# Fitting a minibinder to an ADF-H domain

Our starting design is a 68-residue minibinder with three helices and one strand, set against an ADF-H domain-containing protein from Pomacentridae, the damselfishes. Every structure and every effect on binding here is computed, and none has been measured.

The target sequence: MCCVLSHQASGVEICDDVKDMIAKMKVVKSGDDQNDRVRLAIFSIRDCKEIIVTKKFNQKDVGDSPVFSIITDEMKGDPCFYALYDCNFQTKDNVDKDDLIFITWTSDAASIKNKMIYASSKENLKGCMKGMFFPLHYFFFIA

The starting design: NRLEEAFAELEQLRREAEEKAGGSMNRFEVELAASAFADVEGEEGEEIAVSYLQPVTQFSRDIINSFQ

The predicted pose of the binder on its target:
Amino acid sequence: MCCVLSHQASGVEICDDVKDMIAKMKVVKSGDDQNDRVRLAIFSIRDCKEIIVTKKFNQKDVGDSPVFSIITDEMKGDPCFYALYDCNFQTKDNVDKDDLIFITWTSDAASIKNKMIYASSKENLKGCMKGMFFPLHYFFFIA
Amino acid sequence: NRLEEAFAELEQLRREAEEKAGGSMNRFEVELAASAFADVEGEEGEEIAVSYLQPVTQFSRDIINSFQ
């Protein structure tokens, strides 16, 4: 009994809006209006208790701007966040691809408590991405 | 061979970013989320794995170059 409860160490809940956003971004049909396609969603932990959607940017919102510039702007203003990025890129053979990239940002400006809560809640959030797996995990330090 | 080259490029990118970071502990984590089947072996499996690395590498380079 106690061992099962200890596997939920963070206690941070995932709001339904987050689950709905992940489900929406995971499944994109070719017949759908691509302007309404969500390209970037930002998630944050509110009150150390729940993961919420704080921002979303669909294709229309992004326009001609590179999505990575939106992400770098968020990094300057928010010490911690998760993001889900529907990345459209073109291979060297001019083949268009769309892949989901999951991002965790943890800056030195973040409190130790926030760093720990984001680190411990990450796997629960990834668990909302049913039917997906994460073949690649990579990180780097940045100025 | 191609897979090794792709990983080496990603590792070199990490080293370049760490050099610029100068000891900062600002951590940017990237995970590719995929639903593709990875049930093939050999050269086909390597091509699939390389294709997973391309968006991560390009995105990471863009972040590093633009954030400075």
């Amino acid at each position: 009994m106690c061992c099962v409860l200890s596997h939920q160490a963070s206690g941070v809940e995932i709001c339904d809006d987050v689950k709905d956003m992940i489900a929406k971004m995971k499944v994109v049909k070719s017949g759908d209006d691509q302007n309404d396609r969500v390209r970037l969603a930002i998630f944050s932990i509110r009150d150390c208790k729940e993961i919420i959607v704080t921002k979303k940017f669909n294709q229309k919102d992004v326009g001609d701007s590179p999505v990575f510039s939106i992400i770098t702007d968020e990094m300057k203003g928010d010490p911690c966040f998760y993001a889900l990025y529907d990345c459209n890129f073109q291979t060297k053979d001019n083949v268009d691809k769309d892949d989901l990239i999951f991002i965790t940002w943890t800056s030195d400006a973040a409190s130790i408590k926030n760093k720990m809560i984001y680190a411990s809640s990450k796997e629960n959030l990834k668990g909302c991405m049913k039917g997906m797996f994460f073949p690649l995990h990579y990180f780097f330090f940045i100025a | 061979n191609r897979l090794e080259e792709a990983f080496a490029e990603l590792e070199q990118l990490r080293r370049e970013a760490e050099e610029k970071a100068g000891g900062s502990m600002n951590r940017f984590e990237v995970e590719l989320a995929a639903s593709a089947f990875a049930d093939v072996e050999g050269e086909e499996g390597e091509e699939i794995a390389v294709s997973y690395l391309q968006p991560v590498t390009q995105f990471s380079r863009d972040i590093i170059n633009s954030f400075q």

Look first at the binder's strand, R27 to L32. It makes backbone hydrogen bonds with target F102 to T106 on one side and target L136 to F140 on the other. The binder's first helix rests near target Y138 and F140, while its third brings F59, I63 and F67 onto a hydrophobic surface around target F68, I71 and M75.

Each round mutates the binder and compares the result with the baseline, the best design so far.

## The strand and its flanking helices

Round 1 is A21L+L53K, and it is predicted to bind far worse. In the baseline, A21 sits against target F141 and I142, and L53 against target L136. Extra bulk or a charge could disturb these nonpolar contacts, but the variant has no reliable placement to inspect.

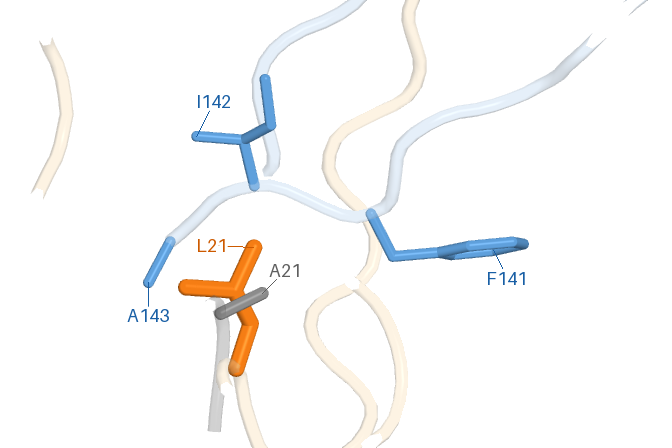
A21L near target F141 and I142, with the old side chain gray, the new one orange and target residues blue. These views use one predicted model apiece and draw its polar contacts as dashes; the text goes by what most predictions agree on, which may be fewer bonds.

Round 2, K20Q+F28Y+A33S, is expected to enhance affinity and becomes the baseline. Position 20 only grazes the target either way. Y28 keeps its backbone bond to target F140 and much the same hydrophobic neighbors. S33 adds a hydrogen bond to target D99, and nearby, binder A36 and Y52 gain hydrogen bonds too. A hydroxyl suits a carboxylate, so this is a plausible source of the gain, though the mutations arrive together.

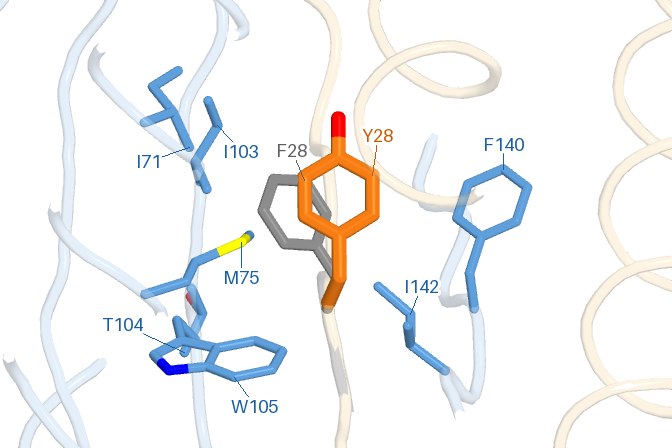
F28Y among target M75, I103, W105 and F140.

With Y28F+G42S, round 3 is predicted to bind better. The restored F28 touches target M75, F140 and I142, and binder L10 and V30 now reach that same F140. Position 42 has no lasting target contact before or after. The hydrophobic pocket may prefer a ring without a hydroxyl, but we cannot exclude an effect from the loop. We carry forward K20Q+A33S+G42S.

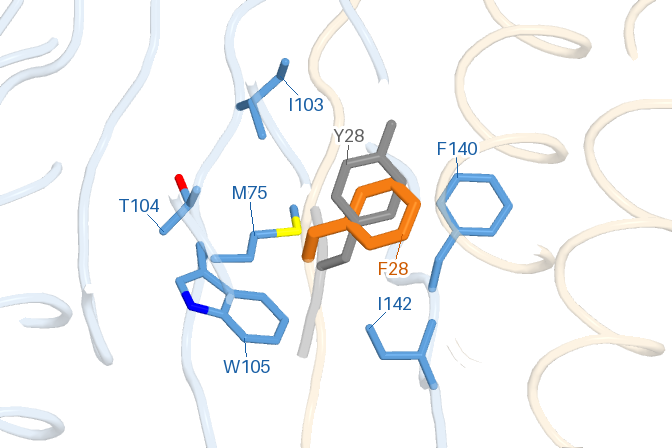
Y28F beside target M75, F140 and I142.

Round 4 brings Y52E+F59Y, which is expected to reduce affinity sharply. Y52 ordinarily lies against target F89, D99 and I101, and F59 among target F68, I71, Y85 and I103. No dependable complex emerges. Possibly the glutamate repels target D99, or the new hydroxyl is costly to bury.

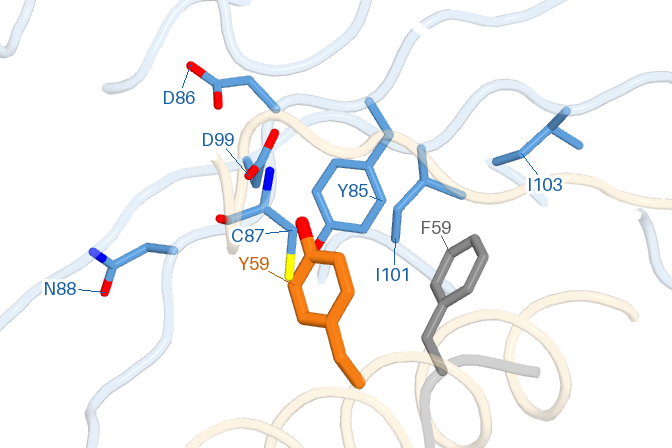
F59Y, overlaid on the earlier design's pose, with target Y85, I101 and I103.

## The strand's polar face and the loops at its ends

In round 5, S24I+M25Y+S35H is predicted to bind worse. Y25 still meets target F141, and H35 keeps a hydrogen bond to target D99. But I24 loses serine's hydrogen bonds to target D108 and the I142 backbone, and position 25 loses its backbone bond to target D108. The loop may be less well anchored.

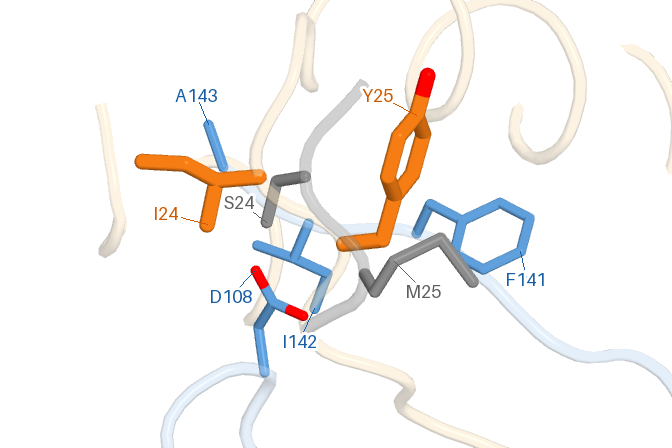
S24I+M25Y near target D108, F141 and I142.

M25E+E31D, in round 6, is expected to reduce affinity. E25 gives up contact with target F141 and puts a negative charge near target D108. D31 keeps the salt bridges to target K122 and K126 and adds a hydrogen bond to target H137. Any cost of the shorter side chain is invisible in these contacts, and we cannot assign the loss to either mutation.

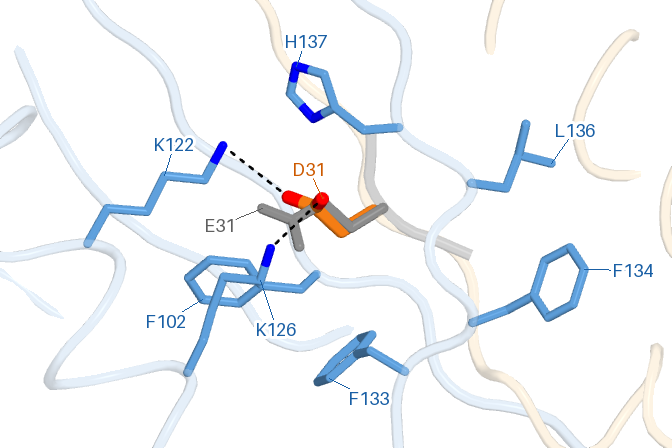
E31D with target K122, K126 and H137.

Round 7 tries R14I+E29I, a variant predicted to bind much worse. In the baseline, R14 leans on target F140, while E29 forms a salt bridge with target K122 and a hydrogen bond with target H137. Isoleucine lacks arginine's reach and glutamate's polarity, but without a trustworthy structure the cause stays open.

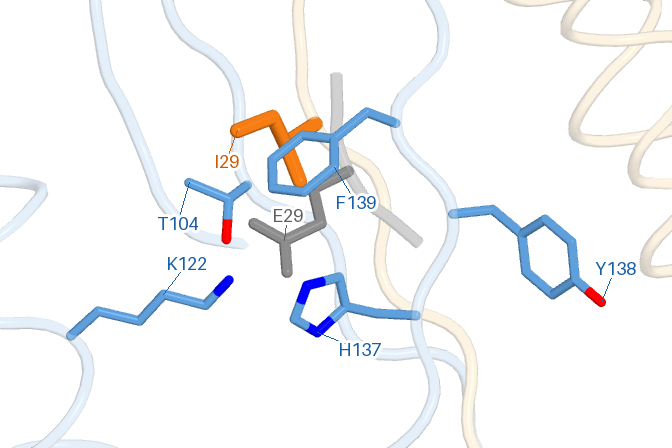
E29I, overlaid on the earlier design's pose, with target K122, H137 and F139.

For round 8 we have S33A+D62N, expected to reduce affinity greatly. A33 loses the hydrogen bond to target D99 and instead bonds through its backbone to target L100. N62 touches target F68, just as the aspartate does. Farther away, binder R27 and F28 lose their packing on target F141 and F140, respectively. The local changes alone hardly explain so large a drop.

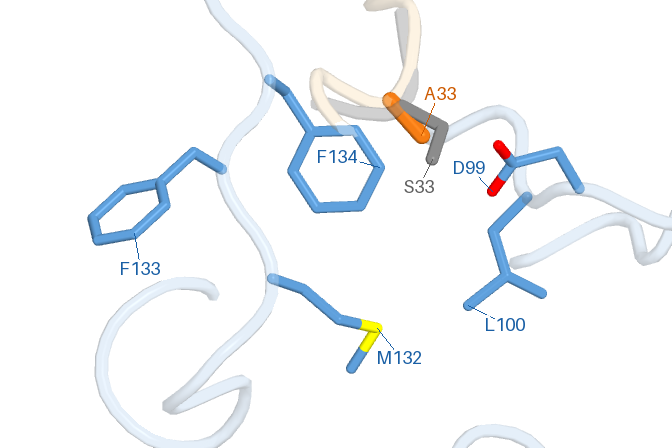
S33A near target D99, L100 and F134.

## The third helix and the strand beside it

Round 9, Y52F+F59M, is predicted to bind about as well as the baseline, which we keep. F52 loses the hydrogen bond to the backbone of target L100 but retains the ring's contacts. M59 leaves target F68 and I71 yet touches target Y85, I101 and I103. Preserving hydrophobic bulk seems sufficient in this pair.

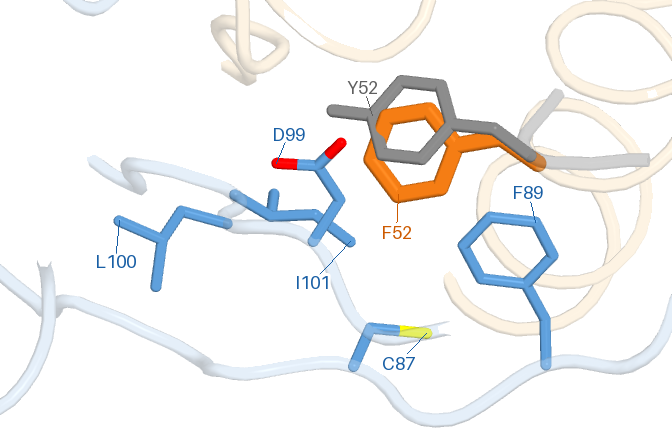
Y52F against target F89, D99, L100 and I101.

E29D+S51Q, in round 10, is expected to leave affinity essentially unchanged. D29 loses the salt bridge to target K122 while keeping its backbone bond to target T104 and its contacts with target H137 and F139. Q51, like serine, rests on target F89 and T91. That salt bridge looks dispensable.

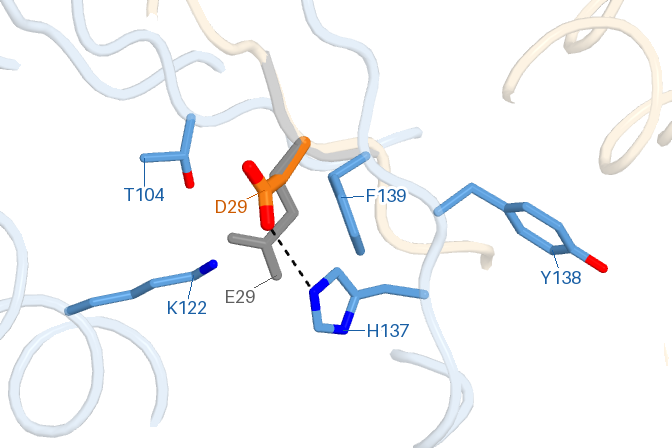
E29D with target T104, K122, H137 and F139.

Round 11 takes A36I+F67I, and the result is predicted to bind far worse. The baseline's A36 offers a backbone hydrogen bond to target D99, and F67 covers target T72, M75 and I142. A branched side chain might crowd the first site or fail to span the second, although this variant cannot be placed with confidence.

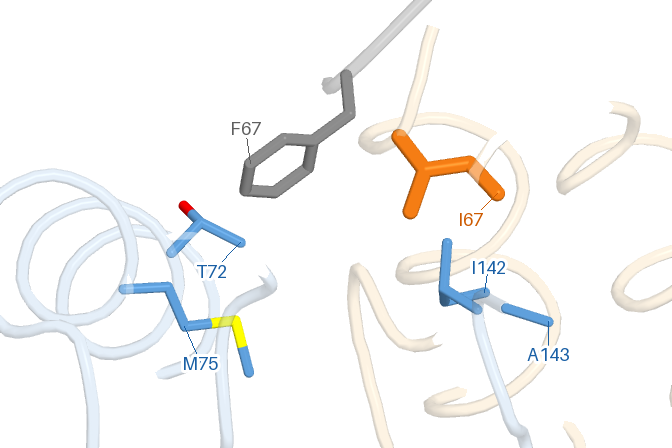
F67I near target T72, M75 and I142.

Round 12 combines R27K+I48D+F59E and is expected to reduce affinity severely. Before mutation, R27 lies along target F139 and F141, I48 against target K97, and F59 in its hydrophobic pocket. The new binding mode is uncertain. Burying a carboxylate at 59 is an obvious suspect, but either companion could contribute.

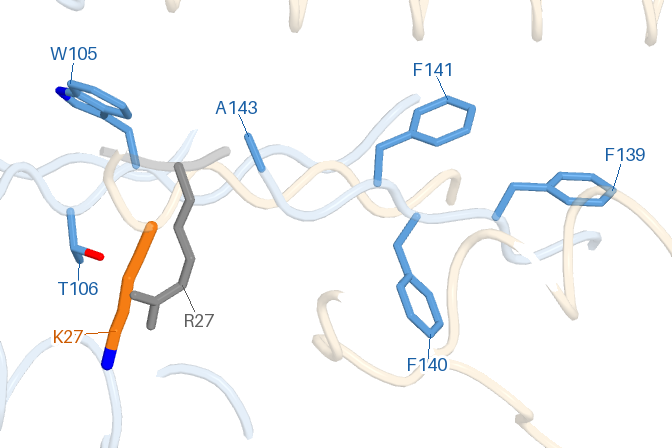
R27K beside target T106, F139 and F141.

## The loops and the hydrophobic pockets

In round 13, M25E+S33A is predicted to bind much like the baseline. E25 trades contact with target F141 for a salt bridge to target K115. A33 still touches target D99, without the hydrogen bond. So serine is not indispensable here, and the loss in round 8 may owe more to D62N or to that particular pairing.

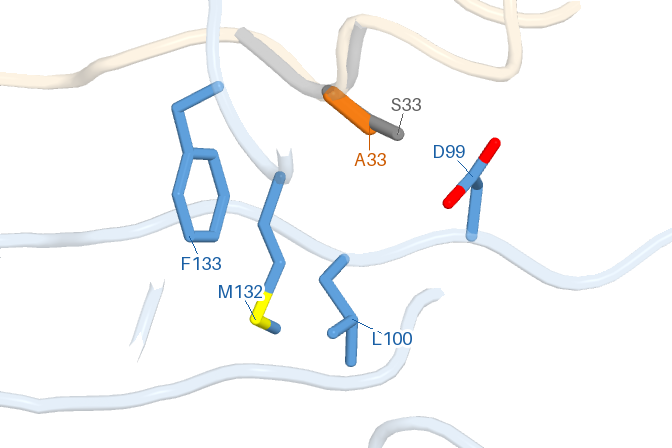
S33A with target D99, L100 and M132.

Round 14 pairs M25E+F28N, which is expected to reduce affinity steeply. The binder shifts, leaving E25 only brushing target D108. N28 abandons target M75 and F140 for hydrogen bonds around target S107, where binder N26 sits in the baseline, and E29 now pairs with target T106. The strand seems to slip out of register without a hydrophobic anchor at 28.

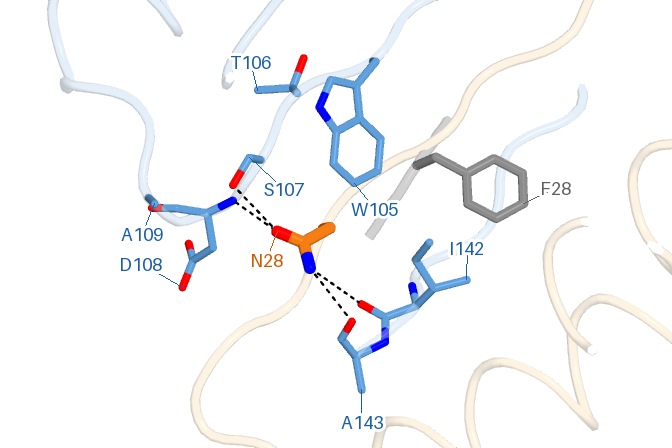
F28N, with the old binder overlaid on the new pose, near target W105, S107, D108 and I142.

The round 15 variant, F28I+E31A+I63V, is predicted to bind worse. I28 stays in the hydrophobic pocket, and V63 keeps target M75 while exchanging target T72 for F140 and I142. A31 retains its backbone pairing but loses the salt bridges and its contacts with target F133 and H137. All three side chains shrink, so the cost may be shared.

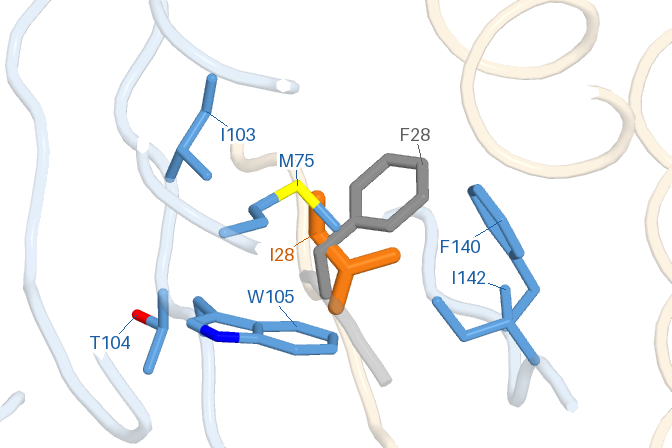
F28I among target M75, I103, W105 and F140.

Round 16 introduces A34M+F59L, expected to reduce affinity by a wide margin. The backbone bond at position 34 moves from target M132 to F133. L59 keeps target F68 and Y85 and gains I101, but loses I71 and I103. Since methionine at 59 is tolerated in round 9, losing the ring is an incomplete explanation. Leucine's shape or the rearrangement at 34 may matter.

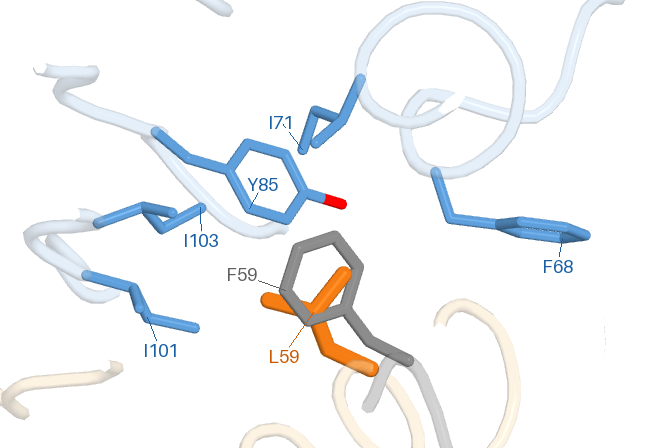
F59L among target F68, I71, Y85, I101 and I103.

## Around the target's lysines

With M25E+S51G, round 17 is predicted to bind about the same. E25 sits near the like charge of target D108 but reaches target K115, which may compensate. G51 all but loses touch with the target. M25E now appears in two neutral variants, which casts some suspicion on E31D in round 6, although the K115 bridge is absent there.

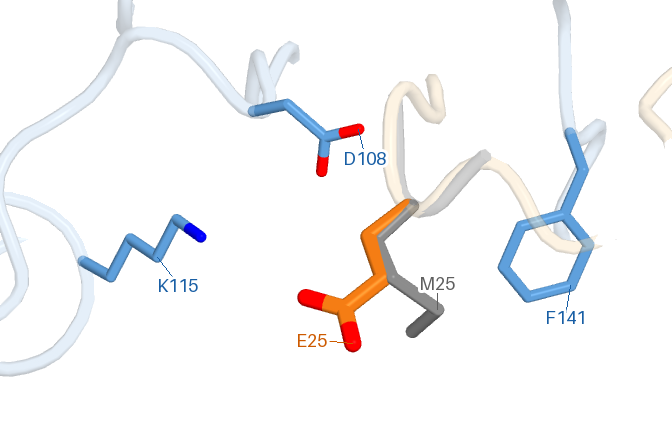
M25E with target D108, K115 and F141.

Round 18 is E29F+P55M, and expected affinity holds steady. F29 gives up glutamate's polar contacts but keeps the backbone bond to target T104 and lies against target H137 and F139. M55 retains target C87 and F89 and adds I101. Once again, position 29 appears not to need a charge.

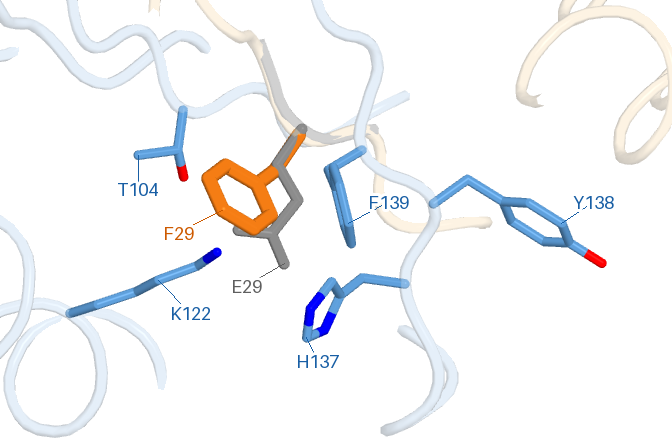
E29F beside target T104, H137 and F139.

In round 19, E31F+A34Y is predicted to bind on a par with the baseline. F31 replaces the salt bridges with packing against target K122 and K126, whose long side chains offer nonpolar surface, and it keeps target F133 and H137. Y34 spreads over target G131 to P135 and preserves the backbone bond to M132. Added packing may offset the lost charge pairing.

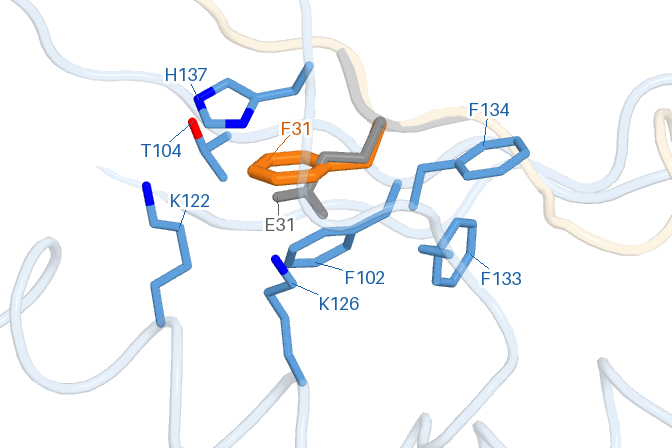
E31F with target F102, K122, K126, F133 and H137.

## The whole interface

The best design overall comes from round 3. It differs from the start by K20Q+A33S+G42S and is predicted to bind far better, with a confidently modelled interface.

Its sequence: NRLEEAFAELEQLRREAEEQAGGSMNRFEVELSASAFADVESEEGEEIAVSYLQPVTQFSRDIINSFQ

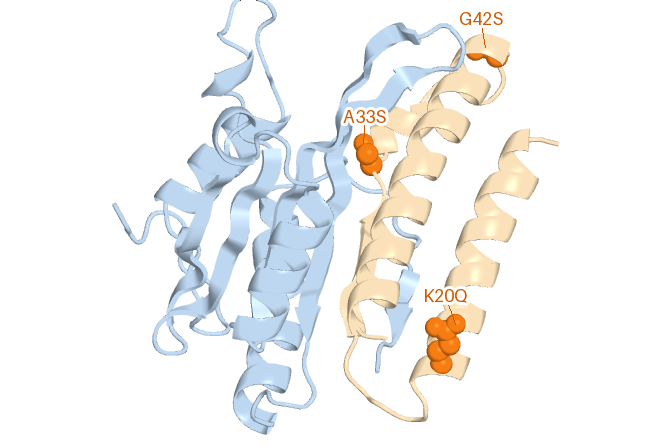
The final complex, with the target pale blue, the binder pale orange and side chains that differ from the start as orange spheres.

So what does this target want? The predictions favor a binder strand, positions 27 to 32, paired through its backbone on both sides and anchored by a hydrophobic residue at 28, with phenylalanine in the best design. They favor small hydrogen-bonding side chains in the adjoining loops: S24 and N26 near target D108 and, less strictly, S33 near target D99. Position 29 accepts an acid or a ring. At 31, glutamate or phenylalanine fares better than shorter residues in the combinations tried.

On the third helix, the favored pattern is an aromatic ring at 52, phenylalanine or methionine at 59, and large hydrophobic residues at 63 and 67, with D62 retained. The predictions argue against new charges at 52, 53 or 59, a small polar residue at 28, and extra bulk at 21 or 36. Because every variant carries several mutations, each of these preferences remains an inference.